The surface covered by the binder was a mostly helical patch on a DUF2513 domain-containing protein from the Pseudomonas aeruginosa group. It offered a tryptophan and several leucines and alanines, with arginines among the polar residues alongside them.

The target sequence: MKRDWGLIRDLLEHLESLDFGQHWEARELPGHSREVVAYHLQLLSQAALIAGSLQHSWTGQEQWVAHHLTLAGHDLLDRLRQEPVAAAVPVRKRA

The starting design, a minibinder of 63 residues: MSSEEQLLSAIISTVSSVIADRRARLAANSGGSSEEEEEEEEAIEAAEEFLEDAQEALEEASS

Predicted complex (target, then binder):
Amino acid sequence: MKRDWGLIRDLLEHLESLDFGQHWEARELPGHSREVVAYHLQLLSQAALIAGSLQHSWTGQEQWVAHHLTLAGHDLLDRLRQEPVAAAVPVRKRA
Amino acid sequence: MSSEEQLLSAIISTVSSVIADRRARLAANSGGSSEEEEEEEEAIEAAEEFLEDAQEALEEASS
């Protein structure tokens, strides 16, 4: 299964938007099956970018339940939102 | 730099730092349970595979 980096960004931003105490169950998204979405959540968890858990149903189905970004996940999105040219110029206090 | 290149660059920087921290912690915890060490090492290896894939994708996007 090929990684979809755009889906990864979309998932991270979606989880960032959750209120405290909310969670998000893996579900079908436009262009991506539920299994593809769950696979990408698993990758993000393995990379330590999100916190979540695999839930196991009595039918043997696994469902990813994402709770929130980790600190690293937030840092990643913050880096994305910094100006991409900043690599050559020191970043002053959250540019 | 494209939006995909920006994403991949951020992923590489962030995940590299996470991996380095986890490996340092694993090394400092020598003498723990071997099962816990195997699980942590597998998790670190999964993150390293993710990092390698991001690096390859960045090279493709930037070439």
């Amino acid at each position: 299964m090929k990684r979809d980096w755009g889906l990864i960004r979309d998932l991270l931003e979606h989880l960032e938007s959750l209120d405290f105490g909310q969670h998000w169950e893996a579900r079908e998204l436009p262009g991506h099956s539920r299994e593809v979405v769950a696979y990408h959540l698993q990758l993000l968890s393995q990379a330590a970018l999100i916190a979540g858990s695999l839930q196991h149903s009595w039918t043997g189905q696994e469902q990813w339940v994402a709770h929130h970004l980790t600190l690293a996940g937030h840092d990643l999105l913050d880096r994305l939102r910094q100006e991409p040219v900043a690599a050559a110029v020191p970043v002053r206090k959250r540019a | 730099m494209s939006s995909e290149e920006q994403l991949l660059s951020a992923i590489i920087s962030t995940v590299s730092s996470v991996i380095a921290d986890r490996r340092a912690r694993l090394a400092a915890n020598s003498g723990g349970s071997s099962e816990e060490e195997e699980e942590e090492e597998e998790a670190i290896e999964a993150a390293e595979e993710f990092l390698e894939d991001a690096q390859e994708a960045l090279e493709e996007a930037s070439s």

The binder met this patch with two helices. On the first, its Leu7, Leu8 and Ile11 lay against target Trp5, while its Ala10, Thr14 and Val15 reached the target's leucines. On the second, its Phe50, Asp53, Ala54 and Ala57 also gathered around Trp5.

All the structures and binding outcomes here were estimated by computation, and none was measured. Each design carried substitutions in the best binder so far, which I'll call the parent.

## Design 1: p.Glu4Gln

We begin with p.Glu4Gln, on the first helix, where the glutamate only grazed target Trp5. Set against the parent, the variant was predicted to be an equivalent binder. Glutamine grazed the same ring, and binder Ser3 lost its hydrogen bond to target Arg9. The charge at position 4 seemed to matter little, and the parent stayed.

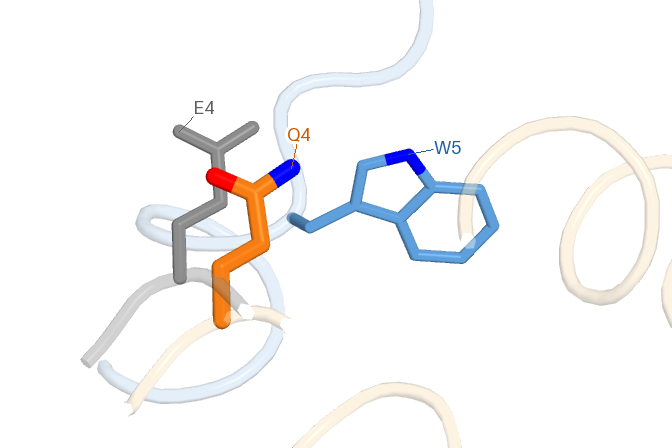
Here is p.Glu4Gln beside target Trp5, with the old side chain gray, the new one orange and the target blue. Here and below, any dashes link polar atoms that lie close in one sampled model; only those that persist from model to model count as bonds in the text.

## Design 2: Positions 3, 10, 11 and 46

This design combined p.Ser3Leu, p.Ala10Asp, p.Ile11Pro and p.Ala46Ser. On the target, the serine had bonded to Arg9, the isoleucine had touched Trp5 and Leu76, and the alanines had met Leu80 and Gln46. After these substitutions, the binder showed a large loss in predicted affinity. It could not be placed reliably, and was discarded. Proline within a helix and a charge beside leucine were plausible culprits, though neither was isolated.

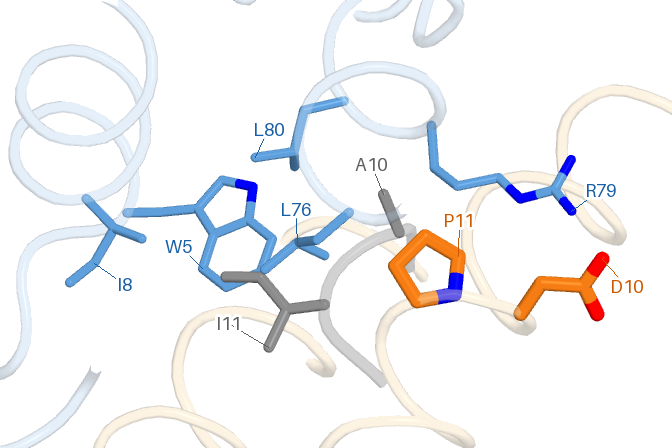
The p.Ile11Pro and p.Ala10Asp substitutions appear with target Trp5, Leu76 and Leu80.

## Design 3: Positions 3, 10, 11 and 54

Next came p.Ser3Asp, p.Ala10Ser and p.Ile11Leu, at those same first-helix sites, with p.Ala54Leu, where alanine had rested on target Trp5. Against the parent, they were predicted to leave a far poorer binder. The design was dropped, with no trustworthy arrangement to inspect. A leucine at position 54 may have crowded the tryptophan, but any of the four could have contributed.

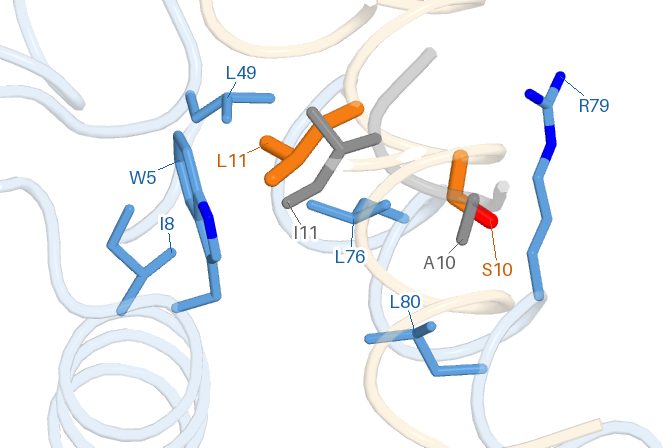
Target Trp5, Leu76 and Leu80 accompany p.Ile11Leu and p.Ala10Ser.

## Design 4: p.Gln6Arg and p.Ala10Ile

Here p.Gln6Arg replaced a glutamine lying on target Pro84, and p.Ala10Ile an alanine touching target Leu80. Compared with the parent, this variant was a stronger predicted binder, and it became the new parent.

Binder Arg6 hydrogen-bonded to the backbone of target Arg79, Leu80 and Gln82, while binder Ile10 spread across target Leu76, Arg79 and Leu80. Binder Ser3 lost its hydrogen bond. Arginine suits the free carbonyls at a helix end, and isoleucine buries more nonpolar surface than alanine, so either or both may have helped.

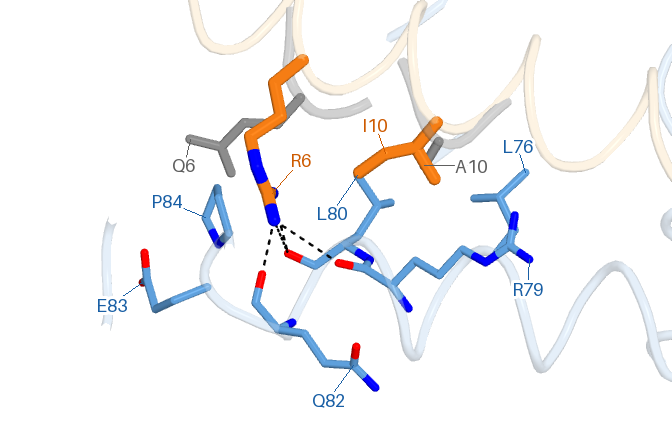
This view shows p.Gln6Arg and p.Ala10Ile with target Leu76, Arg79, Leu80, Gln82 and Pro84.

## Design 5: p.Val15Leu

In the new parent, binder Val15 nestled against target Ala47 and Leu49. After p.Val15Leu, the binder was expected to lose affinity. Leucine kept the contact with Ala47 but gave up Leu49, suggesting that the shorter, beta-branched valine fitted this spot better. Valine stayed.

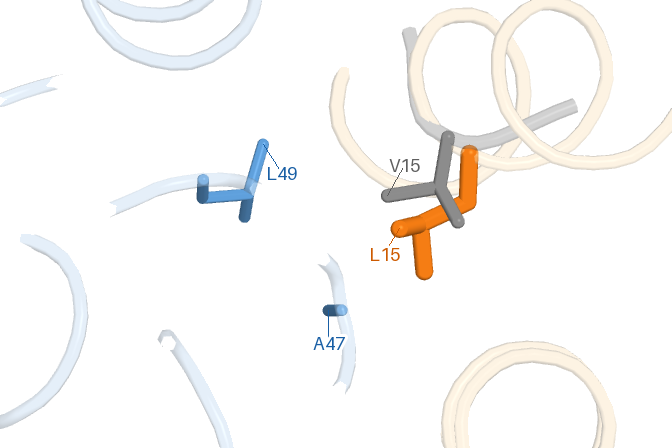
The p.Val15Leu substitution is drawn beside target Ala47 and Leu49.

## Design 6: Positions 7, 15, 22 and 50

Then p.Val15Leu returned with p.Leu7Asn, p.Arg22Met and p.Phe50Tyr. Binder Leu7 had touched target Trp5, Arg9 and Leu80, and binder Arg22 had brushed target Ala48. Binder Phe50 had sat among target Trp5, Ile8, Leu43 and Ala47. Together, the substitutions were predicted to leave a much poorer binder than the parent. No dependable complex emerged, and none was kept. Adding polar groups at two largely nonpolar sites may have compounded the cost of losing valine.

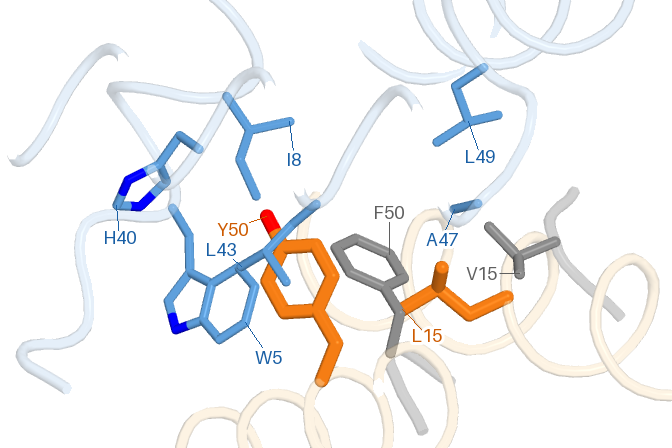
Here p.Phe50Tyr and p.Val15Leu appear with target Trp5, Ile8, Leu43, Ala47 and Leu49.

## Design 7: p.Phe50Leu and p.Ala54Gly

On the second helix, p.Phe50Leu replaced that same phenylalanine, and p.Ala54Gly an alanine against target Trp5. Set beside the parent, the variant was a far weaker predicted binder, and was left behind. Binder Leu50 kept target Trp5 but no longer reached Ile8, Leu43 or Ala47. The glycine hardly met the tryptophan, and binder Val15 lost target Leu49. Shrinking both side chains probably left the interface underfilled, and glycine may also have loosened the helix.

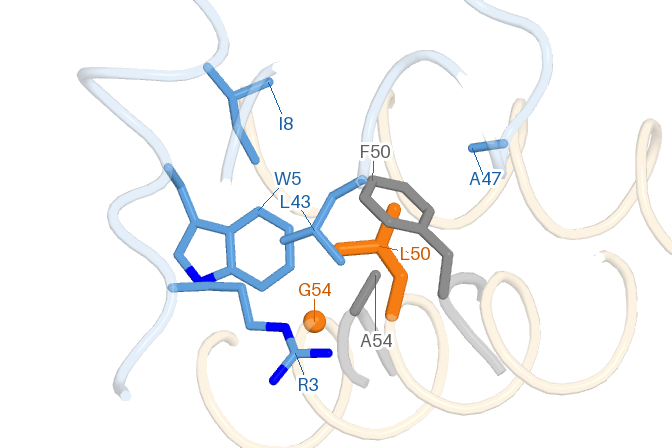
Target Trp5, Ile8, Leu43 and Ala47 are shown with p.Phe50Leu and p.Ala54Gly.

## Design 8: p.Leu8Ile and p.Ile10Trp

This design paired p.Leu8Ile, at a contact with target Trp5, and p.Ile10Trp, where isoleucine spanned target Leu76, Arg79 and Leu80. After both, computed affinity fell far below that of the parent, which was retained.

Binder Ile8 still touched target Trp5, now joined by binder Glu4. Binder Trp10 traded target Leu76 for Pro84, and binder Arg6 lost its bond to target Arg79 and its packing against Leu80. The bulky ring may have disturbed that neighbour, but the substitution at position 8 could also have been responsible.

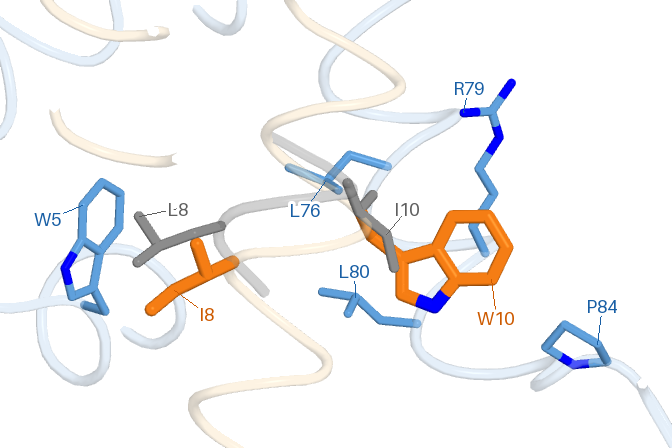
The p.Ile10Trp and p.Leu8Ile pair is drawn with target Trp5, Leu76, Arg79, Leu80 and Pro84.

## Design 9: p.Ala46Leu

Binder Ala46, on the second helix, rested against target Gln46. Against the parent, p.Ala46Leu was predicted to make a better binder, and it was carried forward. Leucine touched the same glutamine and found no new partner. It perhaps covered more of that side chain or, as a good helix former, did so at little structural cost.

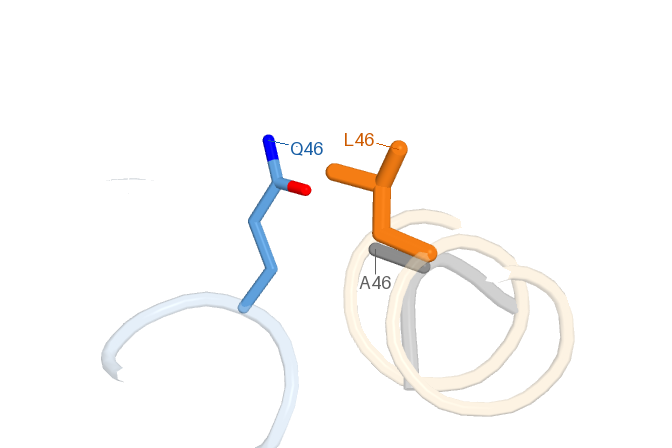
Here p.Ala46Leu is seen beside target Gln46.

## Design 10: p.Ile10Arg

With p.Ile10Arg, we return to the isoleucine over target Leu76, Arg79 and Leu80. This variant was modelled as a weaker binder than the parent. Arginine formed a salt bridge with target Glu83 but let go of Leu76, and binder Arg6 lost its bond to the target Arg79 backbone. The charge pair apparently did not repay those losses, and isoleucine remained.

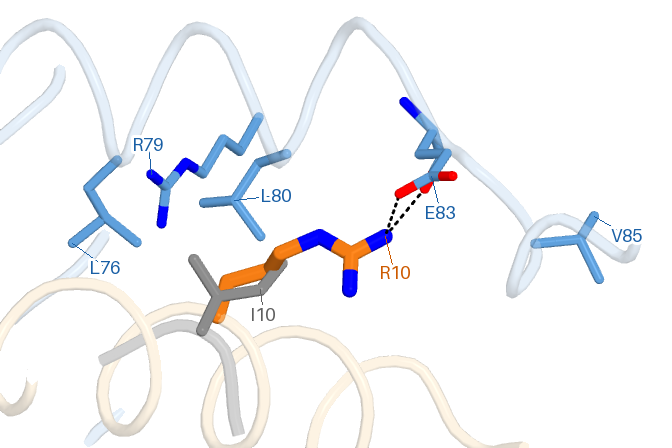
The p.Ile10Arg substitution appears among target Leu76, Arg79, Leu80 and Glu83.

## Design 11: p.Leu8Arg

Binder Leu8 had target Trp5 as its partner. After p.Leu8Arg, the binder showed a steep drop in predicted affinity relative to the parent. Arginine still lay on the ring, and binder Arg6 even gained a contact with target Pro84, so the contacts did not explain the drop. Leucine may simply have fitted more closely, and it stayed.

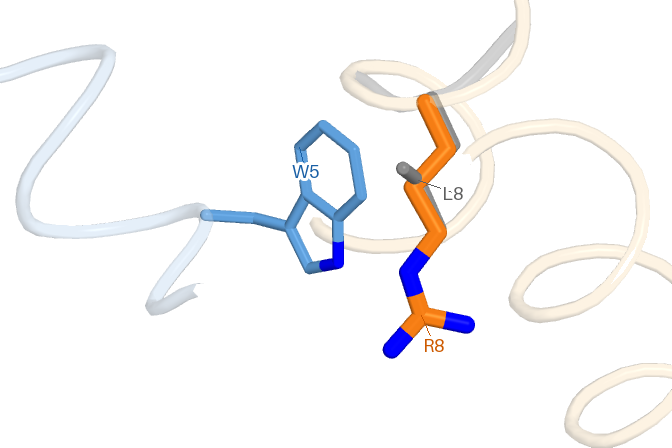
Target Trp5 is shown with p.Leu8Arg.

## Design 12: p.Leu8Tyr

At the same site, p.Leu8Tyr exchanged the leucine on target Trp5 for an aromatic residue. Against the parent, this was predicted to leave a far poorer binder, and it was not adopted. Tyrosine also maintained the contact. Since it is neutral, charge alone seemed unlikely to account for this position's sensitivity.

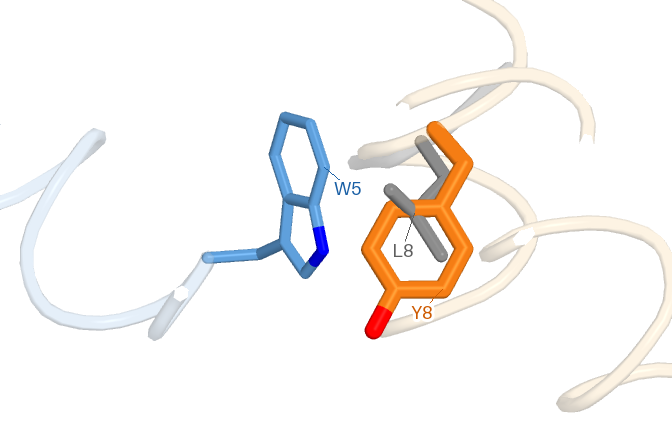
This view places p.Leu8Tyr beside target Trp5.

## Design 13: p.Leu8Phe

Then p.Leu8Phe offered target Trp5 a ring without the hydroxyl in place of that leucine. Set against the parent, the variant was a much weaker predicted binder. Phenylalanine met the tryptophan, while binder Arg6 gained target Pro84 and binder Leu7 lost target Arg9. Hydrophobicity was evidently not enough. I would infer that this site favored the particular shape of leucine, which was kept.

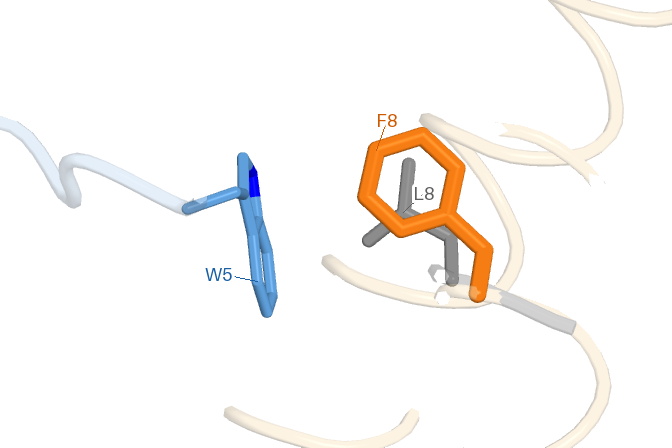
The p.Leu8Phe substitution is pictured with target Trp5.

## Design 14: p.Ile11Met and p.Asp53Trp

Binder Ile11 touched target Trp5 and Leu76, while binder Asp53 lay against target Trp5 and formed a salt bridge with Arg3. After p.Ile11Met and p.Asp53Trp, the expected affinity was far below the parent's, and both were dropped.

Methionine added target Ile8. Binder Trp53 touched target Arg3 and Leu43, without the salt bridge or the Trp5 contact, and binder Leu7 lost target Arg9. Removing the charge pair was a plausible cause, though it was not tested alone.

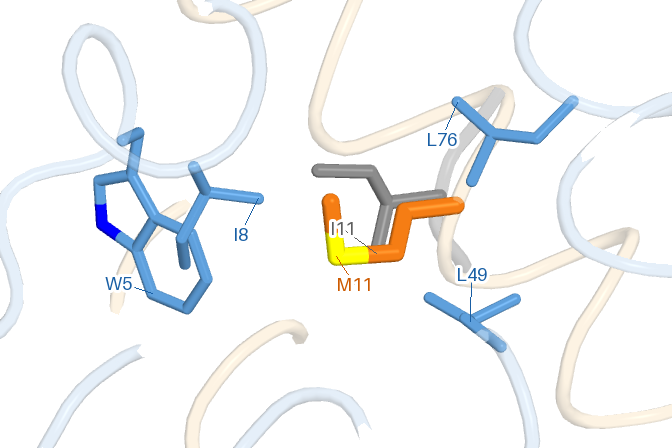
Here p.Ile11Met appears with target Trp5, Ile8, Leu49 and Leu76.

## Design 15: p.Thr14His and p.Ala47Gln

Binder Thr14 sat on target Ala72 and Leu76 and hydrogen-bonded to Arg79, while binder Ala47 skimmed target Gln46 and Ala47. Against the parent, p.Thr14His with p.Ala47Gln was predicted to give a poorer binder, so the parent stood.

Histidine bonded to the backbone of target Ala72, and glutamine to that of target Ala47. However, binder positions 6 and 14 lost their bonds to target Arg79, binder Ile10 lost target Leu76, and binder Ile11 lost target Trp5. The new bonds may have come at the expense of the first helix's seating.

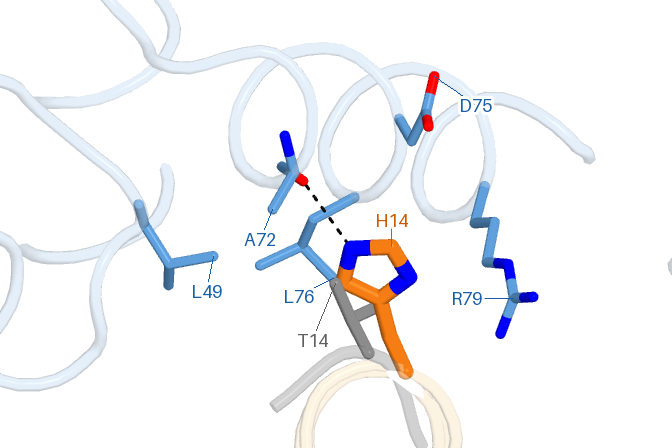
Target Ala72, Asp75, Leu76 and Arg79 are drawn with p.Thr14His.

## Design 16: p.Ala47Met

By itself, p.Ala47Met replaced the binder alanine that skimmed target Gln46 and Ala47. The variant was computed to bind about as well as the parent, which stayed. Methionine settled on target Ala47 and Ala48, but perhaps buried too little there to offset restraining its flexible side chain.

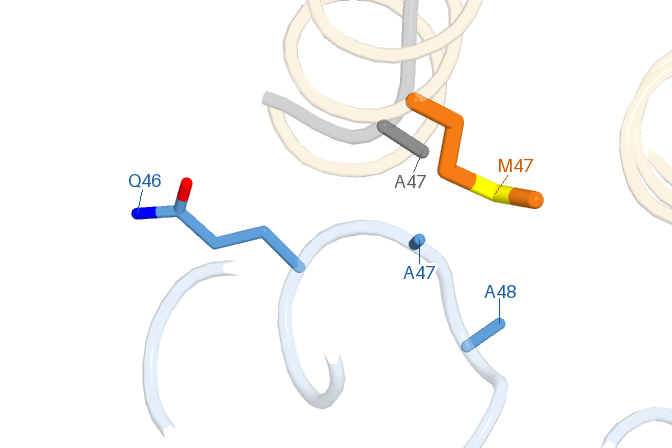
The p.Ala47Met substitution appears beside target Gln46, Ala47 and Ala48.

## Design 17: Positions 4, 7, 11 and 24

This design brought together p.Glu4Met, p.Leu7Phe, p.Ile11Leu and p.Ala24Arg, all on the first helix. On the target, the glutamate had grazed Trp5, the leucine had touched Trp5, Arg9 and Leu80, and the isoleucine had met Trp5 and Leu76. The alanine had no lasting partner. After these substitutions, the binder showed a predicted gain in affinity and became the parent.

Binder Phe7 left target Trp5 but added Ile8, Leu12 and Leu76, while binder Met4 settled onto Trp5. Binder Leu11 kept the isoleucine's partners, binder Arg24 found none, and binder Ser3 regained its bond to target Arg9. Fuller nonpolar packing was a likely reason, though no single substitution could take the credit.

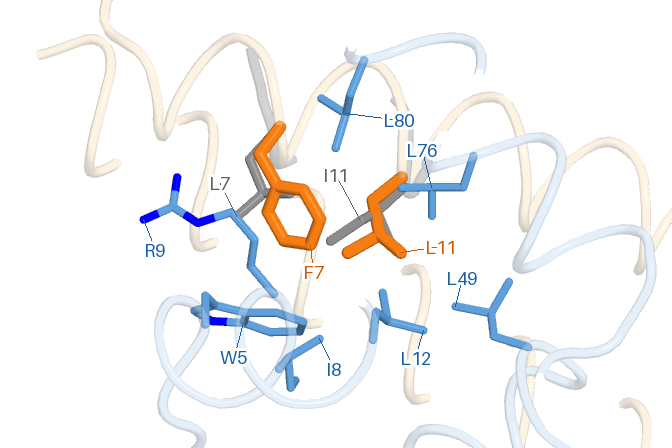
Here p.Leu7Phe and p.Ile11Leu are shown among target Trp5, Ile8, Arg9, Leu12, Leu76 and Leu80.

## Design 18: p.Glu40Leu and p.Leu46Ala

Binder Glu40 had no consistent contact with the target, and binder Leu46 lay on target Gln46. Against the parent, p.Glu40Leu with p.Leu46Ala was predicted to leave a poorer binder, and neither was kept. Alanine still touched the glutamine, while binder Val18 gained target Ala48 and binder Val15 lost target Leu49. The result agreed with the earlier preference for leucine at position 46, although position 40 may have contributed.

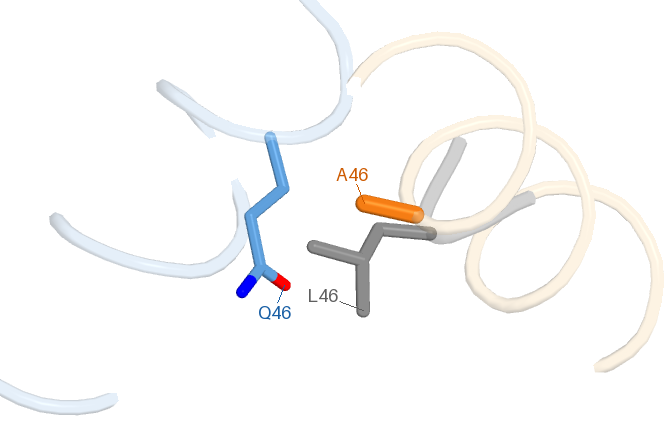
Target Gln46 is pictured with p.Leu46Ala.

## Design 19: p.Ser3Ala

The p.Ser3Ala substitution replaced the serine that hydrogen-bonded to target Arg9. Set against the parent, the variant was an equivalent predicted binder and did not displace it. Alanine made no steady contact, and binder Thr14 lost its bond to target Arg79, suggesting that neither bond contributed much here.

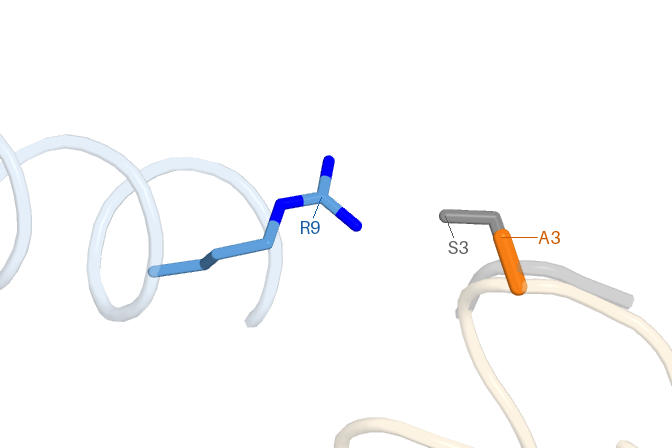
This view shows p.Ser3Ala with target Arg9.

## What the target asked of a binder

The best overall was design 17, with a confidently modelled interface and far better predicted binding than the start. It carried p.Glu4Met, p.Gln6Arg, p.Leu7Phe, p.Ala10Ile, p.Ile11Leu, p.Ala24Arg and p.Ala46Leu.

Its sequence: MSSMERFLSILISTVSSVIADRRRRLAANSGGSSEEEEEEEEAIELAEEFLEDAQEALEEASS

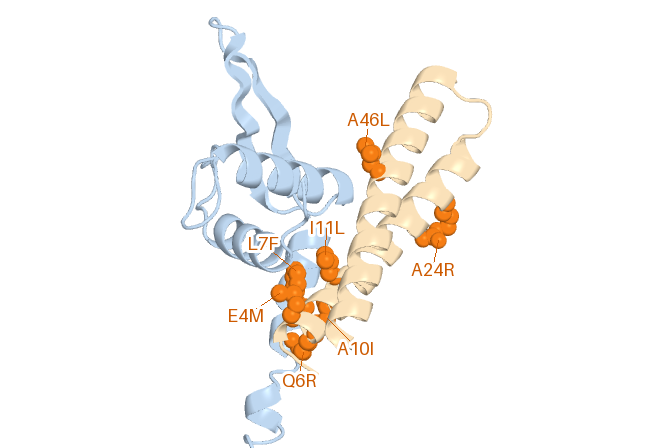
The whole final complex shows the target in pale blue and the binder in pale orange, with side chains that differ from the start as orange spheres.

The predictions favored a close, mostly nonpolar fit around target Trp5, supplied by binder Met4, Leu8, Leu11, Phe50, Ala54 and Ala57, and continued across the target's leucines. Single substitutions gave the clearest support to leucine at binder positions 8 and 46, isoleucine at 10 and valine at 15. Combined substitutions pointed, less directly, to phenylalanine at 7 and 50, alanine at 54, arginine at 6 for the target backbone near Leu80, and aspartate at 53 opposite target Arg3.

Binder positions 3, 4 and 47 tolerated the single changes tried. The predictions argued against arginine or aromatic rings at 8, charge at 10 and leucine at 15, and more tentatively against proline or glycine in the contacting helices. Above all, they favored keeping the nonpolar packing intact over trading it for a new hydrogen bond or salt bridge.